Mutating a minibinder against an IstB-like ATP-binding protein

The target was an IstB-like ATP-binding domain-containing protein from Ktedonobacterales, possibly a single domain of it: MTQKALLEEYLGQLRLSTFVQNYEQYAQDAARGDSTPEQYLLALCEAEMAQRKVNRIERAIGAAKFPIIKDVSSFDFSQVGGVNKGRVLKLAQGGYIEQAETIILMGNPGLGKTHIATGLGMAACRQGRRVRFYSAAGVVNELLVEQKELRLTRVLGN

The starting design was a 66-residue minibinder: ERRIIILVMDVDEDLEERVERLSEMSDEEVEELARRSRNIRFFFDDEEPSEEIRRMAERLAAALRR

Folding the sequences together gives this model.
């Protein structure tokens, strides 16, 4: 087993996958510059920490079960009447996150609520919060089904 | 740290009819759960929703937090 193969094996065992992917390129960059061994190691650590943050955000977004993947910045406020752009943008800055346990967007169909809700939720995920998206229609249908199943279970189980 | 719930609610007759069919917490039970939770509500219309629609939203939020 080569020294390179052994290094990559150990880095994998230590769960340093970003090191595995980048250590050779970073070593070449350090050799071309005046980087100390400590600066080289720090750059790898910073890359690993950055990648772990990205991975956590991606897992949070996946767990939130958004119906679409959209940012608030892509929402076209000019196509929708009755929406307070300033209020939506203030929320997108994320100040609500320390205080909120539930965010409810209500209104007539077609106002872009799902787009904005997804964008707010993704912003919260990027700030490290765990998020779950629901549509009211889906929740109501699920509760009605659960009600019926509970009644059947009680009747059948006696 | 508790999860943020984001609920999107299209307010129309079909949703109102289906919510009415739910086995009901009393209004007092819903208010008690809502008081213990920090809710933030947005309306995309310039008008405030009716009291019935507000109570529907509170009832759904309480169910999601149980």
């Amino acid at each position: 087993m080569t020294q390179k193969a052994l290094l990559e094996e150990y880095l994998g065992q230590l769960r340093l996958s970003t090191f595995v992917q980048n250590y050779e390129q970073y070593a070449q960059d350090a050799a071309r510059g005046d980087s100390t061994p400590e600066q080289y190691l720090l750059a790898l650590c910073e890359a690993e920490m950055a990648q772990r943050k990205v991975n956590r955000i991606e897992r949070a977004i996946g767990a939130a079960k958004f119906p679409i993947i959209k940012d608030v910045s892509s929402f076209d406020f000019s196509q929708v009447g009755g929406v307070n752009k300033g209020r939506v943008l203030k929320l997108a800055q994320g100040g609500y996150i320390e205080q909120a346990e539930t965010i409810i967007l209500m209104g007539n169909p077609g106002l872009g609520k799902t787009h904005i809700a997804t964008g707010l939720g993704m912003a919260a995920c990027r700030q490290g919060r765990r998020v779950r998206f629901y549509s009211a229609a889906g929740v109501v249908n699920e509760l009605l089904v659960e009600q019926k199943e509970l009644r059947l279970t009680r009747v059948l189980g006696n | 740290e508790r999860r943020i719930i984001i609920l999107v609610m299209d307010v129309d007759e079909d949703l109102e009819e289906r919510v009415e069919r739910l086995s009901e917490m009393s209004d007092e039970e819903v208010e008690e759960l809502a008081r213990r939770s920090r809710n933030i509500r947005f309306f995309f219309d310039d008008e405030e929703p009716s009291e019935e629609i507000r109570r529907m939203a509170e009832r759904l939020a309480a169910a999601l937090r149980r």

The site combined target strands with flanking helices. The binder's first strand ran between the target's Glu101–Gly107 and Arg130–Ala136 segments, hydrogen bonding to both backbones, while its second strand paired with the other edge of Glu101–Gly107. The binder's first and third helices lay against the target helix bearing Val139, Val140, Leu143 and Leu144. Throughout, residues numbered up to 66 belong to the binder and higher numbers to the target.

All structures were computed, and every effect on binding was a judgment from the predicted interface rather than a measurement. Each design added one mutation to the incumbent, the best design so far, and was compared with it.

Design 1, Leu64→Tyr, ranked far worse than the starting sequence. In the binder's third helix, Leu64 had packed against the target's Tyr134 and Val139. With tyrosine, the complex could not be modelled confidently. A longer, rigid ring with a polar tip probably suited this space less well than leucine.

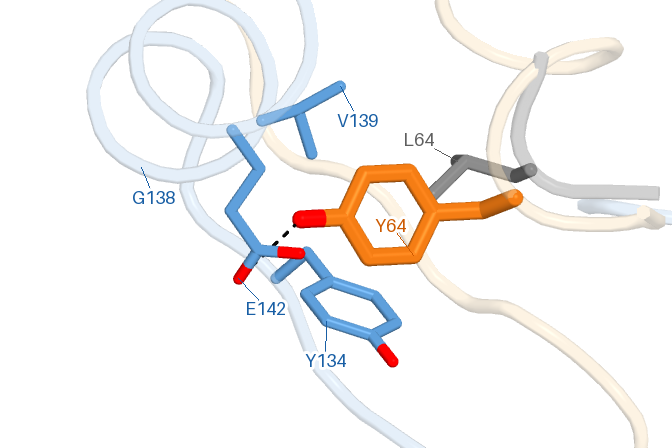
Leu64→Tyr beside the target's Tyr134 and Val139, with the old side chain gray, the new one orange and target residues blue. These views use one predicted model apiece and draw its polar contacts as dashes; some don't hold up in repeat predictions, and the text doesn't count them.

Design 2, Ser37→Phe, underperformed in silico. Ser37, in the loop before the second strand, had only grazed the target's Glu101, and the mutant gave no reliable binding geometry. So slight an original contact did little to explain the setback.

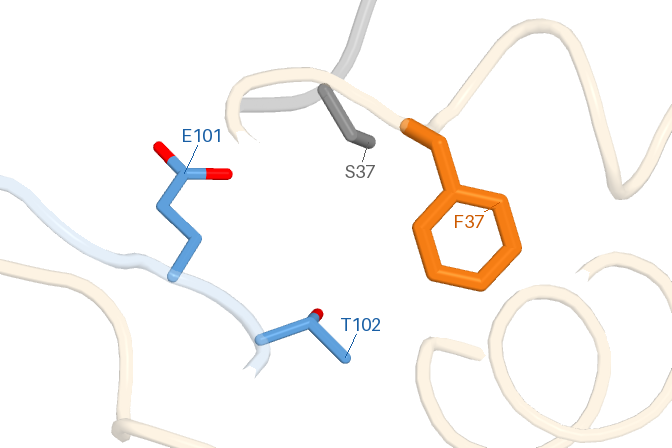
Ser37→Phe with the target's Glu101 and Thr102.

In design 3, Leu7→Val weakened the modelled interaction. Valine kept the first strand's backbone bonds to the target's Ile103 and Leu105 and still touched Ile104 and Ala136, but lost leucine's contacts with Tyr134 and Ser135. Elsewhere, Arg65 gained a salt bridge to Glu101, while Arg3 and Ile5 lost some packing. Although valine favors strands, it appeared too short here.

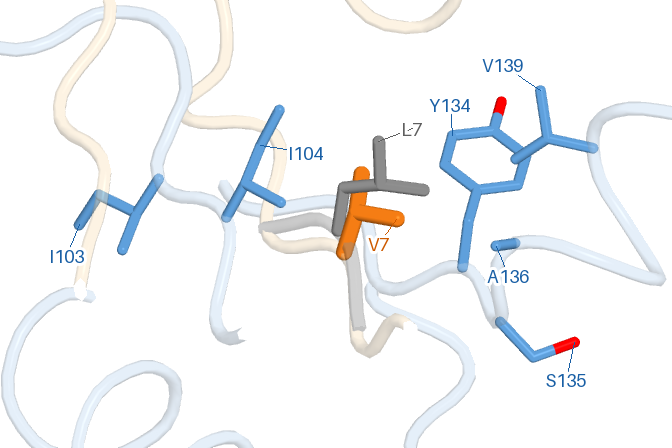
Leu7→Val among the target's Ile103, Ile104, Tyr134, Ser135 and Ala136.

Design 4, Ile53→Leu, ranked about level with the incumbent and was not kept. This third-helix position went from brushing the target's Met106 to packing against it, while Phe42 lost contact with Leu91. The gain and loss may have cancelled.

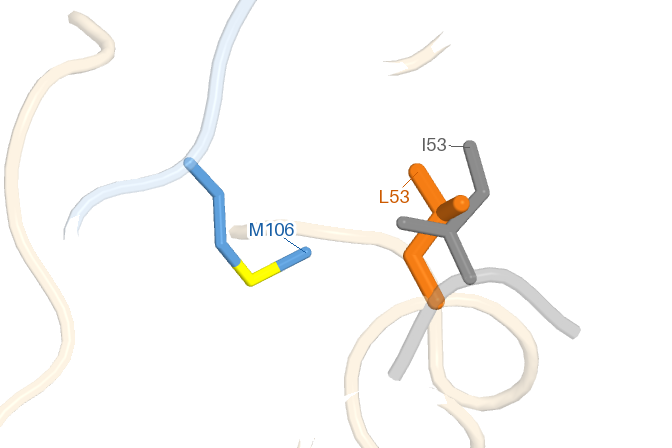
Ile53→Leu next to the target's Met106.

For design 5, Ile40→Val, the predicted effect was neutral, and isoleucine stayed. In the second strand, Ile40 had packed on the target's Tyr96 and Ala100 and made backbone bonds to Thr102 and Ile104. Valine only skimmed the latter pair. The contacts did not reveal why this loss cost so little.

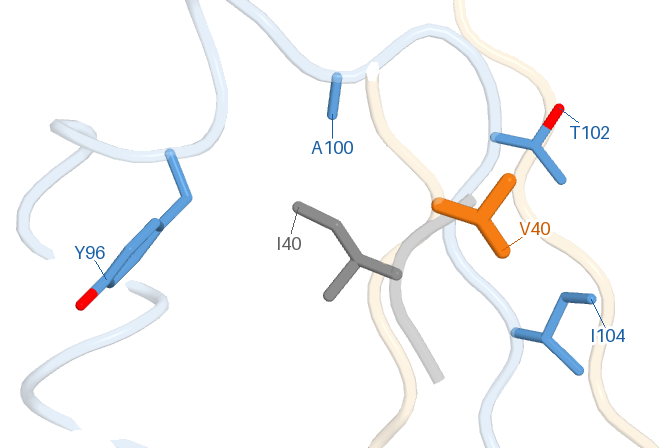
Ile40→Val with the target's Tyr96, Ala100, Thr102 and Ile104.

Design 6, Arg21→Tyr, outperformed the starting sequence in silico and became the incumbent. Both side chains reached from the first helix to the target's Leu144, and Ile40 gained a contact with Leu91. An aromatic face may have covered the target leucine better than a flexible, charged arginine, though the unchanged partner left the cause uncertain.

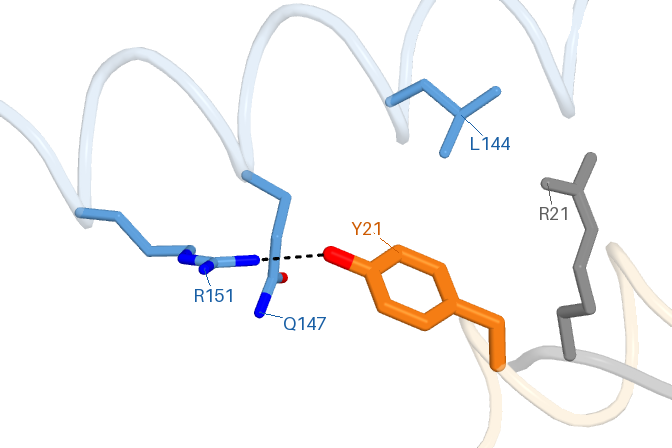
Arg21→Tyr near the target's Leu144, Gln147 and Arg151, with the old binder laid onto the new pose.

In design 7, Val11→Thr strengthened the modelled interaction and was carried forward with Tyr21. Just beyond the first strand, Val11 had packed against the target's Met106, Gly107 and Asn108. Threonine preserved the Met106 and Gly107 contacts, including a backbone bond to Gly107, and hydrogen bonded to Asn108. Because threonine resembles valine in shape but carries a hydroxyl, it could plausibly satisfy a polar neighbor without giving up the fit. Phe44 lost contact with Val83, but the balance remained favorable.

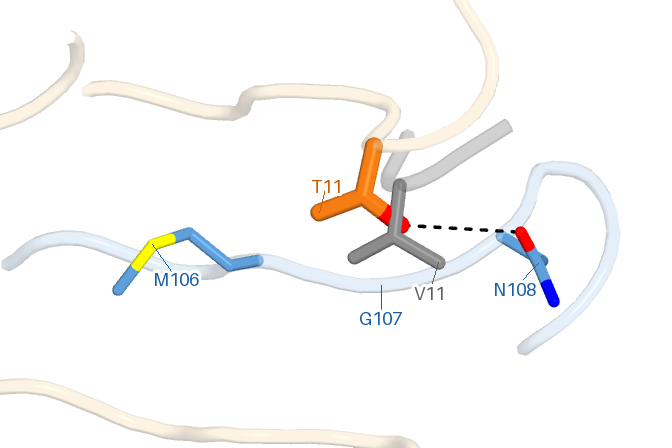
Val11→Thr beside the target's Met106, Gly107 and Asn108.

Design 8, Phe42→His, was predicted to destabilize the complex severely. From the second strand, Phe42 had nestled among the target's Val88, Leu91, Ile103 and Leu105. Histidine retained the backbone bonds to Ile104 and Met106, but packed only on Leu91. Its smaller, polar ring probably underfilled a hydrophobic pocket, a loss for which strand pairing could not compensate.

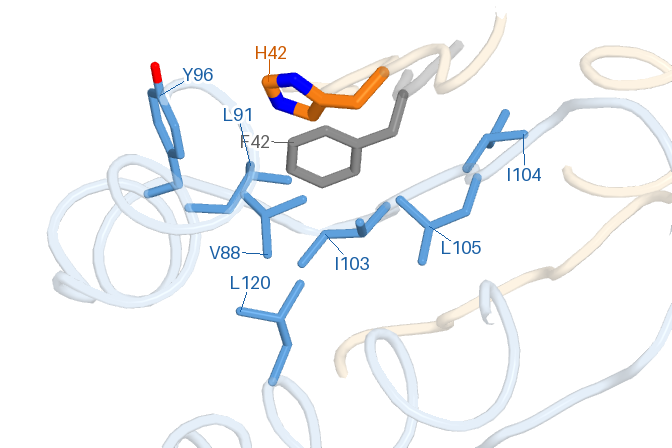
Phe42→His among the target's Val88, Leu91, Ile103 and Leu105.

Design 9 repeated Leu7→Val, now alongside Tyr21 and Thr11, and ranked far worse. The backbone bonds and the Ala136 contact survived, but position 7 again lost the target's Tyr134, and Phe42 lost Val88. The same gap on both backgrounds suggested that leucine's reach toward Tyr134 mattered.

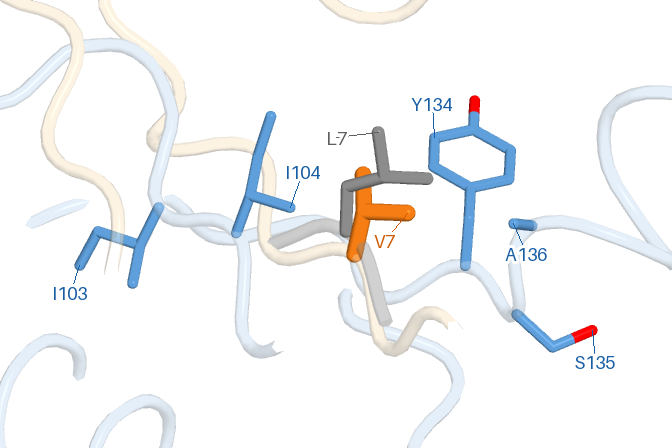
Leu7→Val with the target's Ile103, Ile104, Tyr134 and Ala136.

The predicted effect of Val8→Trp, design 10, was strongly negative. Val8 had packed on the target's Leu105, Lys113 and Phe133 while its backbone bonded to Tyr134 and Ala136. Tryptophan left the binder's placement uncertain, most likely because a strand held on both edges had little freedom to accommodate so large a ring.

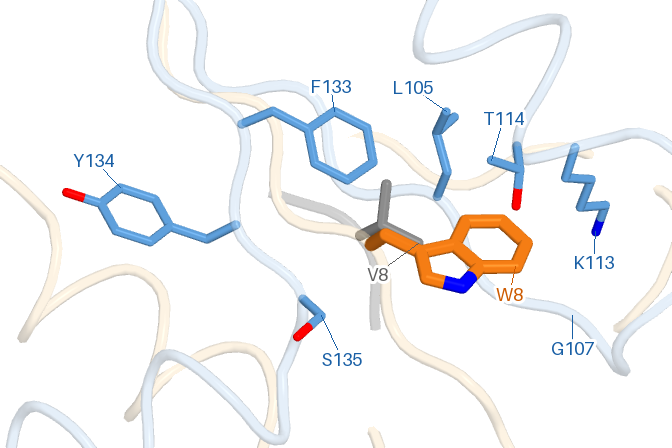
Val8→Trp among the target's Leu105, Lys113, Phe133 and Tyr134.

With Asp12→Tyr, design 11, the modelled interaction became weaker. Asp12, in the loop after the first strand, had touched the target's Pro109, and tyrosine touched both Pro109 and Asn108. The broader contact did not account for the result. Aspartate may have better supported the binder's own turn into its first helix.

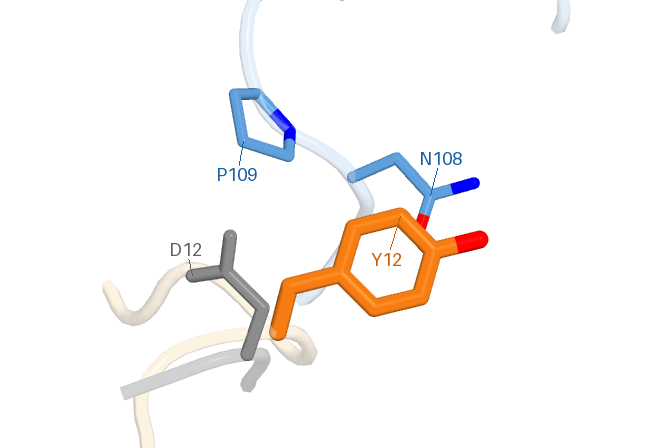
Asp12→Tyr beside the target's Asn108 and Pro109.

Design 12, Ile6→Ala, underperformed badly in silico. In the first strand, Ile6 had packed against the target's Ala117 and Val131, with backbone bonds to Arg132 and Tyr134. No dependable complex emerged with alanine, which would be expected both to leave a cavity and to favor the strand conformation less.

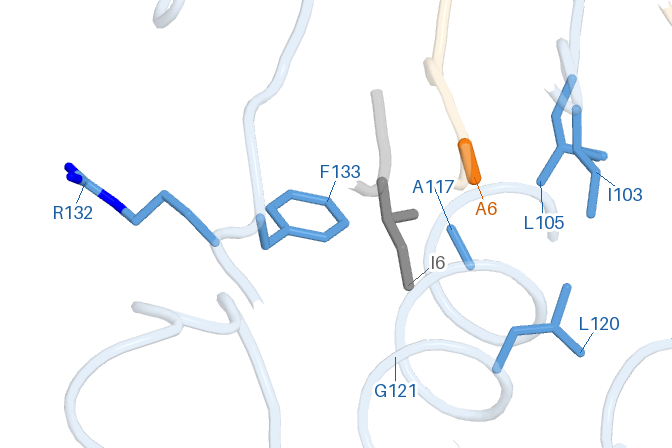
Ile6→Ala among the target's Ile103, Leu105, Ala117, Leu120 and Phe133.

Design 13 revisited Leu64→Tyr and ranked far below the incumbent. Once more, leucine's packing on the target's Tyr134 and Val139 gave way to an uncertain arrangement. Tyr21 and Thr11 had not made the ring acceptable, consistent with a local problem of fit.

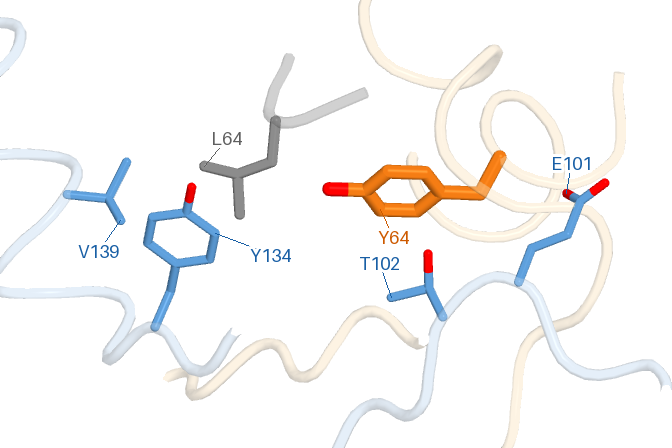
Leu64→Tyr near the target's Tyr134 and Val139, with the variant laid onto the earlier design's pose.

Ile4→Tyr, design 14, was predicted to destabilize the complex greatly. Early in the first strand, Ile4 had packed on the target's Ile103 and Arg129. Tyrosine kept Arg129 and the backbone bonds, but exchanged Ile103 for Ile97 and Ala100, hydrogen bonding to the Ile97 backbone. Meanwhile, Glu1 lost its salt bridge and Arg2 its backbone bond to Arg129, and Arg3 came near the like-charged Arg132. Accommodating the ring seemed to disturb the binder's N terminus by more than the new bond was worth.

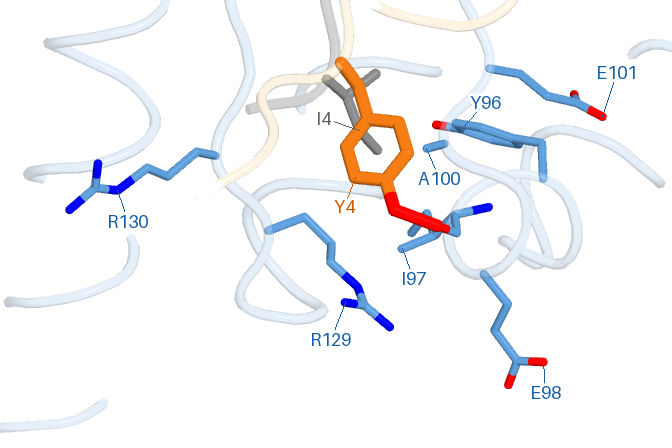
Ile4→Tyr with the target's Ile97, Ala100, Arg129 and Arg130.

For design 15, Glu58→Arg, the predicted effect was negative. Glu58, in the third helix, had scarcely reached the target's Ile104, and arginine found no consistent partner. Leu7 gained some packing, but Phe42 lost Val88 and Leu105, and Arg3 approached the target's Arg130. The charge reversal may have acted indirectly, by shifting how the binder sat.

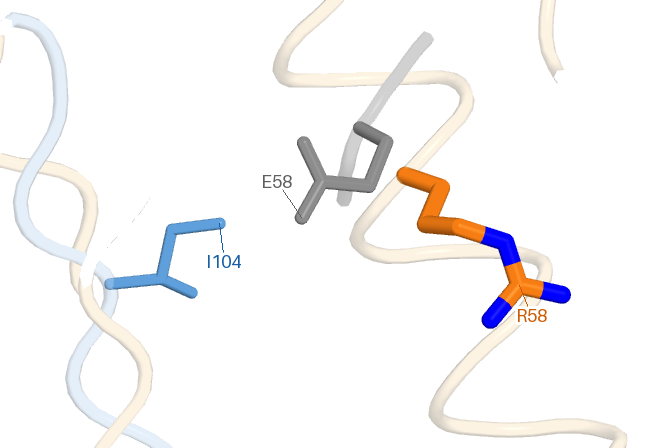
Glu58→Arg near the target's Ile104.

Design 16, Ser23→Ile, was predicted to stabilize the complex and became the incumbent, retaining Tyr21 and Thr11. Ser23, just past the first helix, had made no lasting contact with the target. Isoleucine reached Leu143, probably extending the hydrophobic patch that neighboring Leu22 formed against the same target helix.

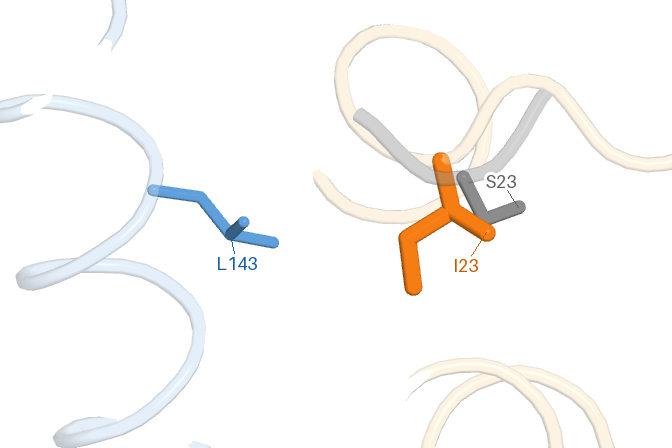
Ser23→Ile beside the target's Leu143.

In design 17, Met9→Glu made the modelled interaction much weaker. Met9 had packed between the target's Met106 and Ala136, with backbone bonds to Leu105 and Gly107. The glutamate mutant could not be placed with confidence. Burying a carboxylate between these nonpolar side chains would probably cost hydration and return no salt bridge.

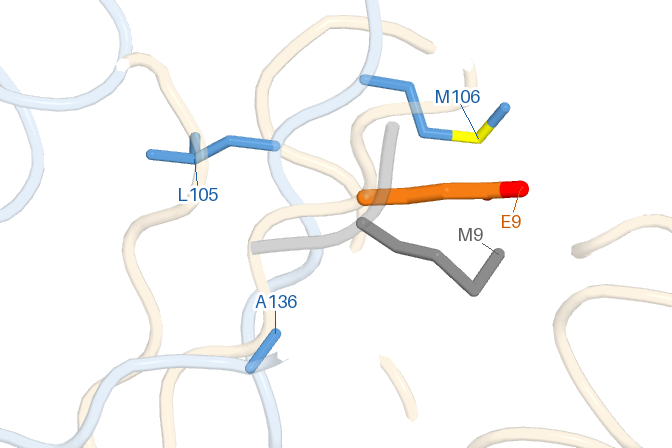
Met9→Glu with the target's Leu105, Met106 and Ala136.

Design 18, Ser37→Tyr, left the ranking essentially unchanged and was not adopted. In this incumbent, Ser37 touched and hydrogen bonded to the target's Glu101. Tyrosine kept the packing but made backbone bonds to Glu101 and Thr102 instead, apparently an even trade. The position could therefore accept a ring. The earlier phenylalanine result might have reflected either its missing hydroxyl or the different background.

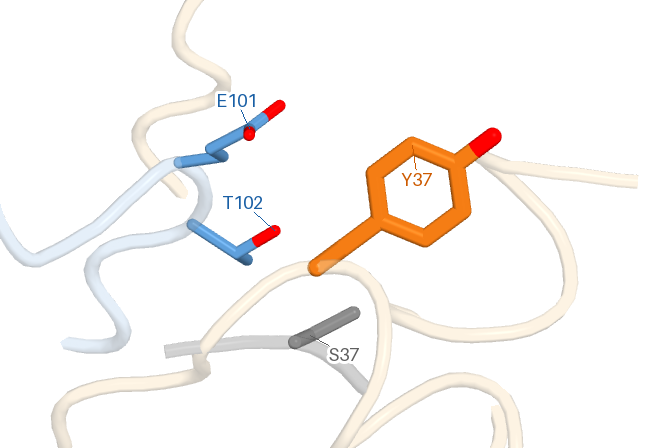
Ser37→Tyr with the target's Glu101 and Thr102.

The best design overall was design 16, combining Val11→Thr, Arg21→Tyr and Ser23→Ile. It ranked far better than the start and had a confidently predicted interface, in which Tyr21 now packed against and hydrogen bonded to the target's Gln147. Its sequence was: ERRIIILVMDTDEDLEERVEYLIEMSDEEVEELARRSRNIRFFFDDEEPSEEIRRMAERLAAALRR

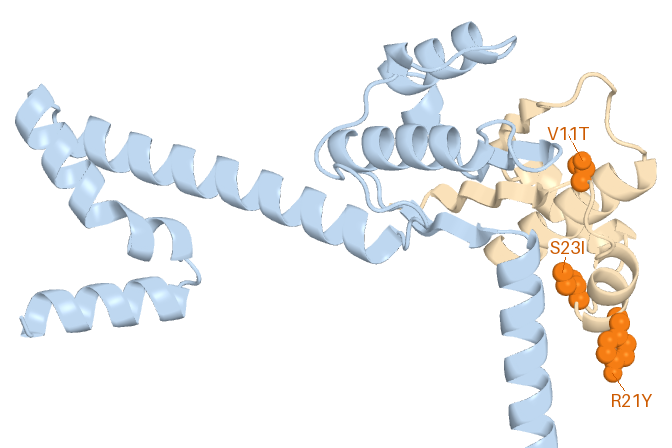
The whole final complex, with the target pale blue, the binder pale orange and side chains that differ from the start as orange spheres.

The predictions favored a binder whose strands paired with the target's backbone and carried closely fitted hydrophobic side chains. That meant isoleucine at 4 and 6, leucine at 7 to reach the target's Tyr134, compact valine at 8, methionine at 9 between Met106 and Ala136, and phenylalanine at 42 in the pocket around Leu91 and Ile103. Leucine at 64 completed the packing on Tyr134 and Val139. The predicted gains came around this core, from a small hydrogen bonding side chain at 11 facing Asn108, an aromatic at 21 near Leu144 and Gln147, and a hydrophobe at 23 against Leu143.

The models argued against large rings at 4, 8 and 64, shorter side chains at 6 and 7, and polar or charged replacements at 9 and 42. Less strongly, they disfavored tyrosine at 12, phenylalanine at 37 and arginine at 58, while conservative changes at 40 and 53 made little difference.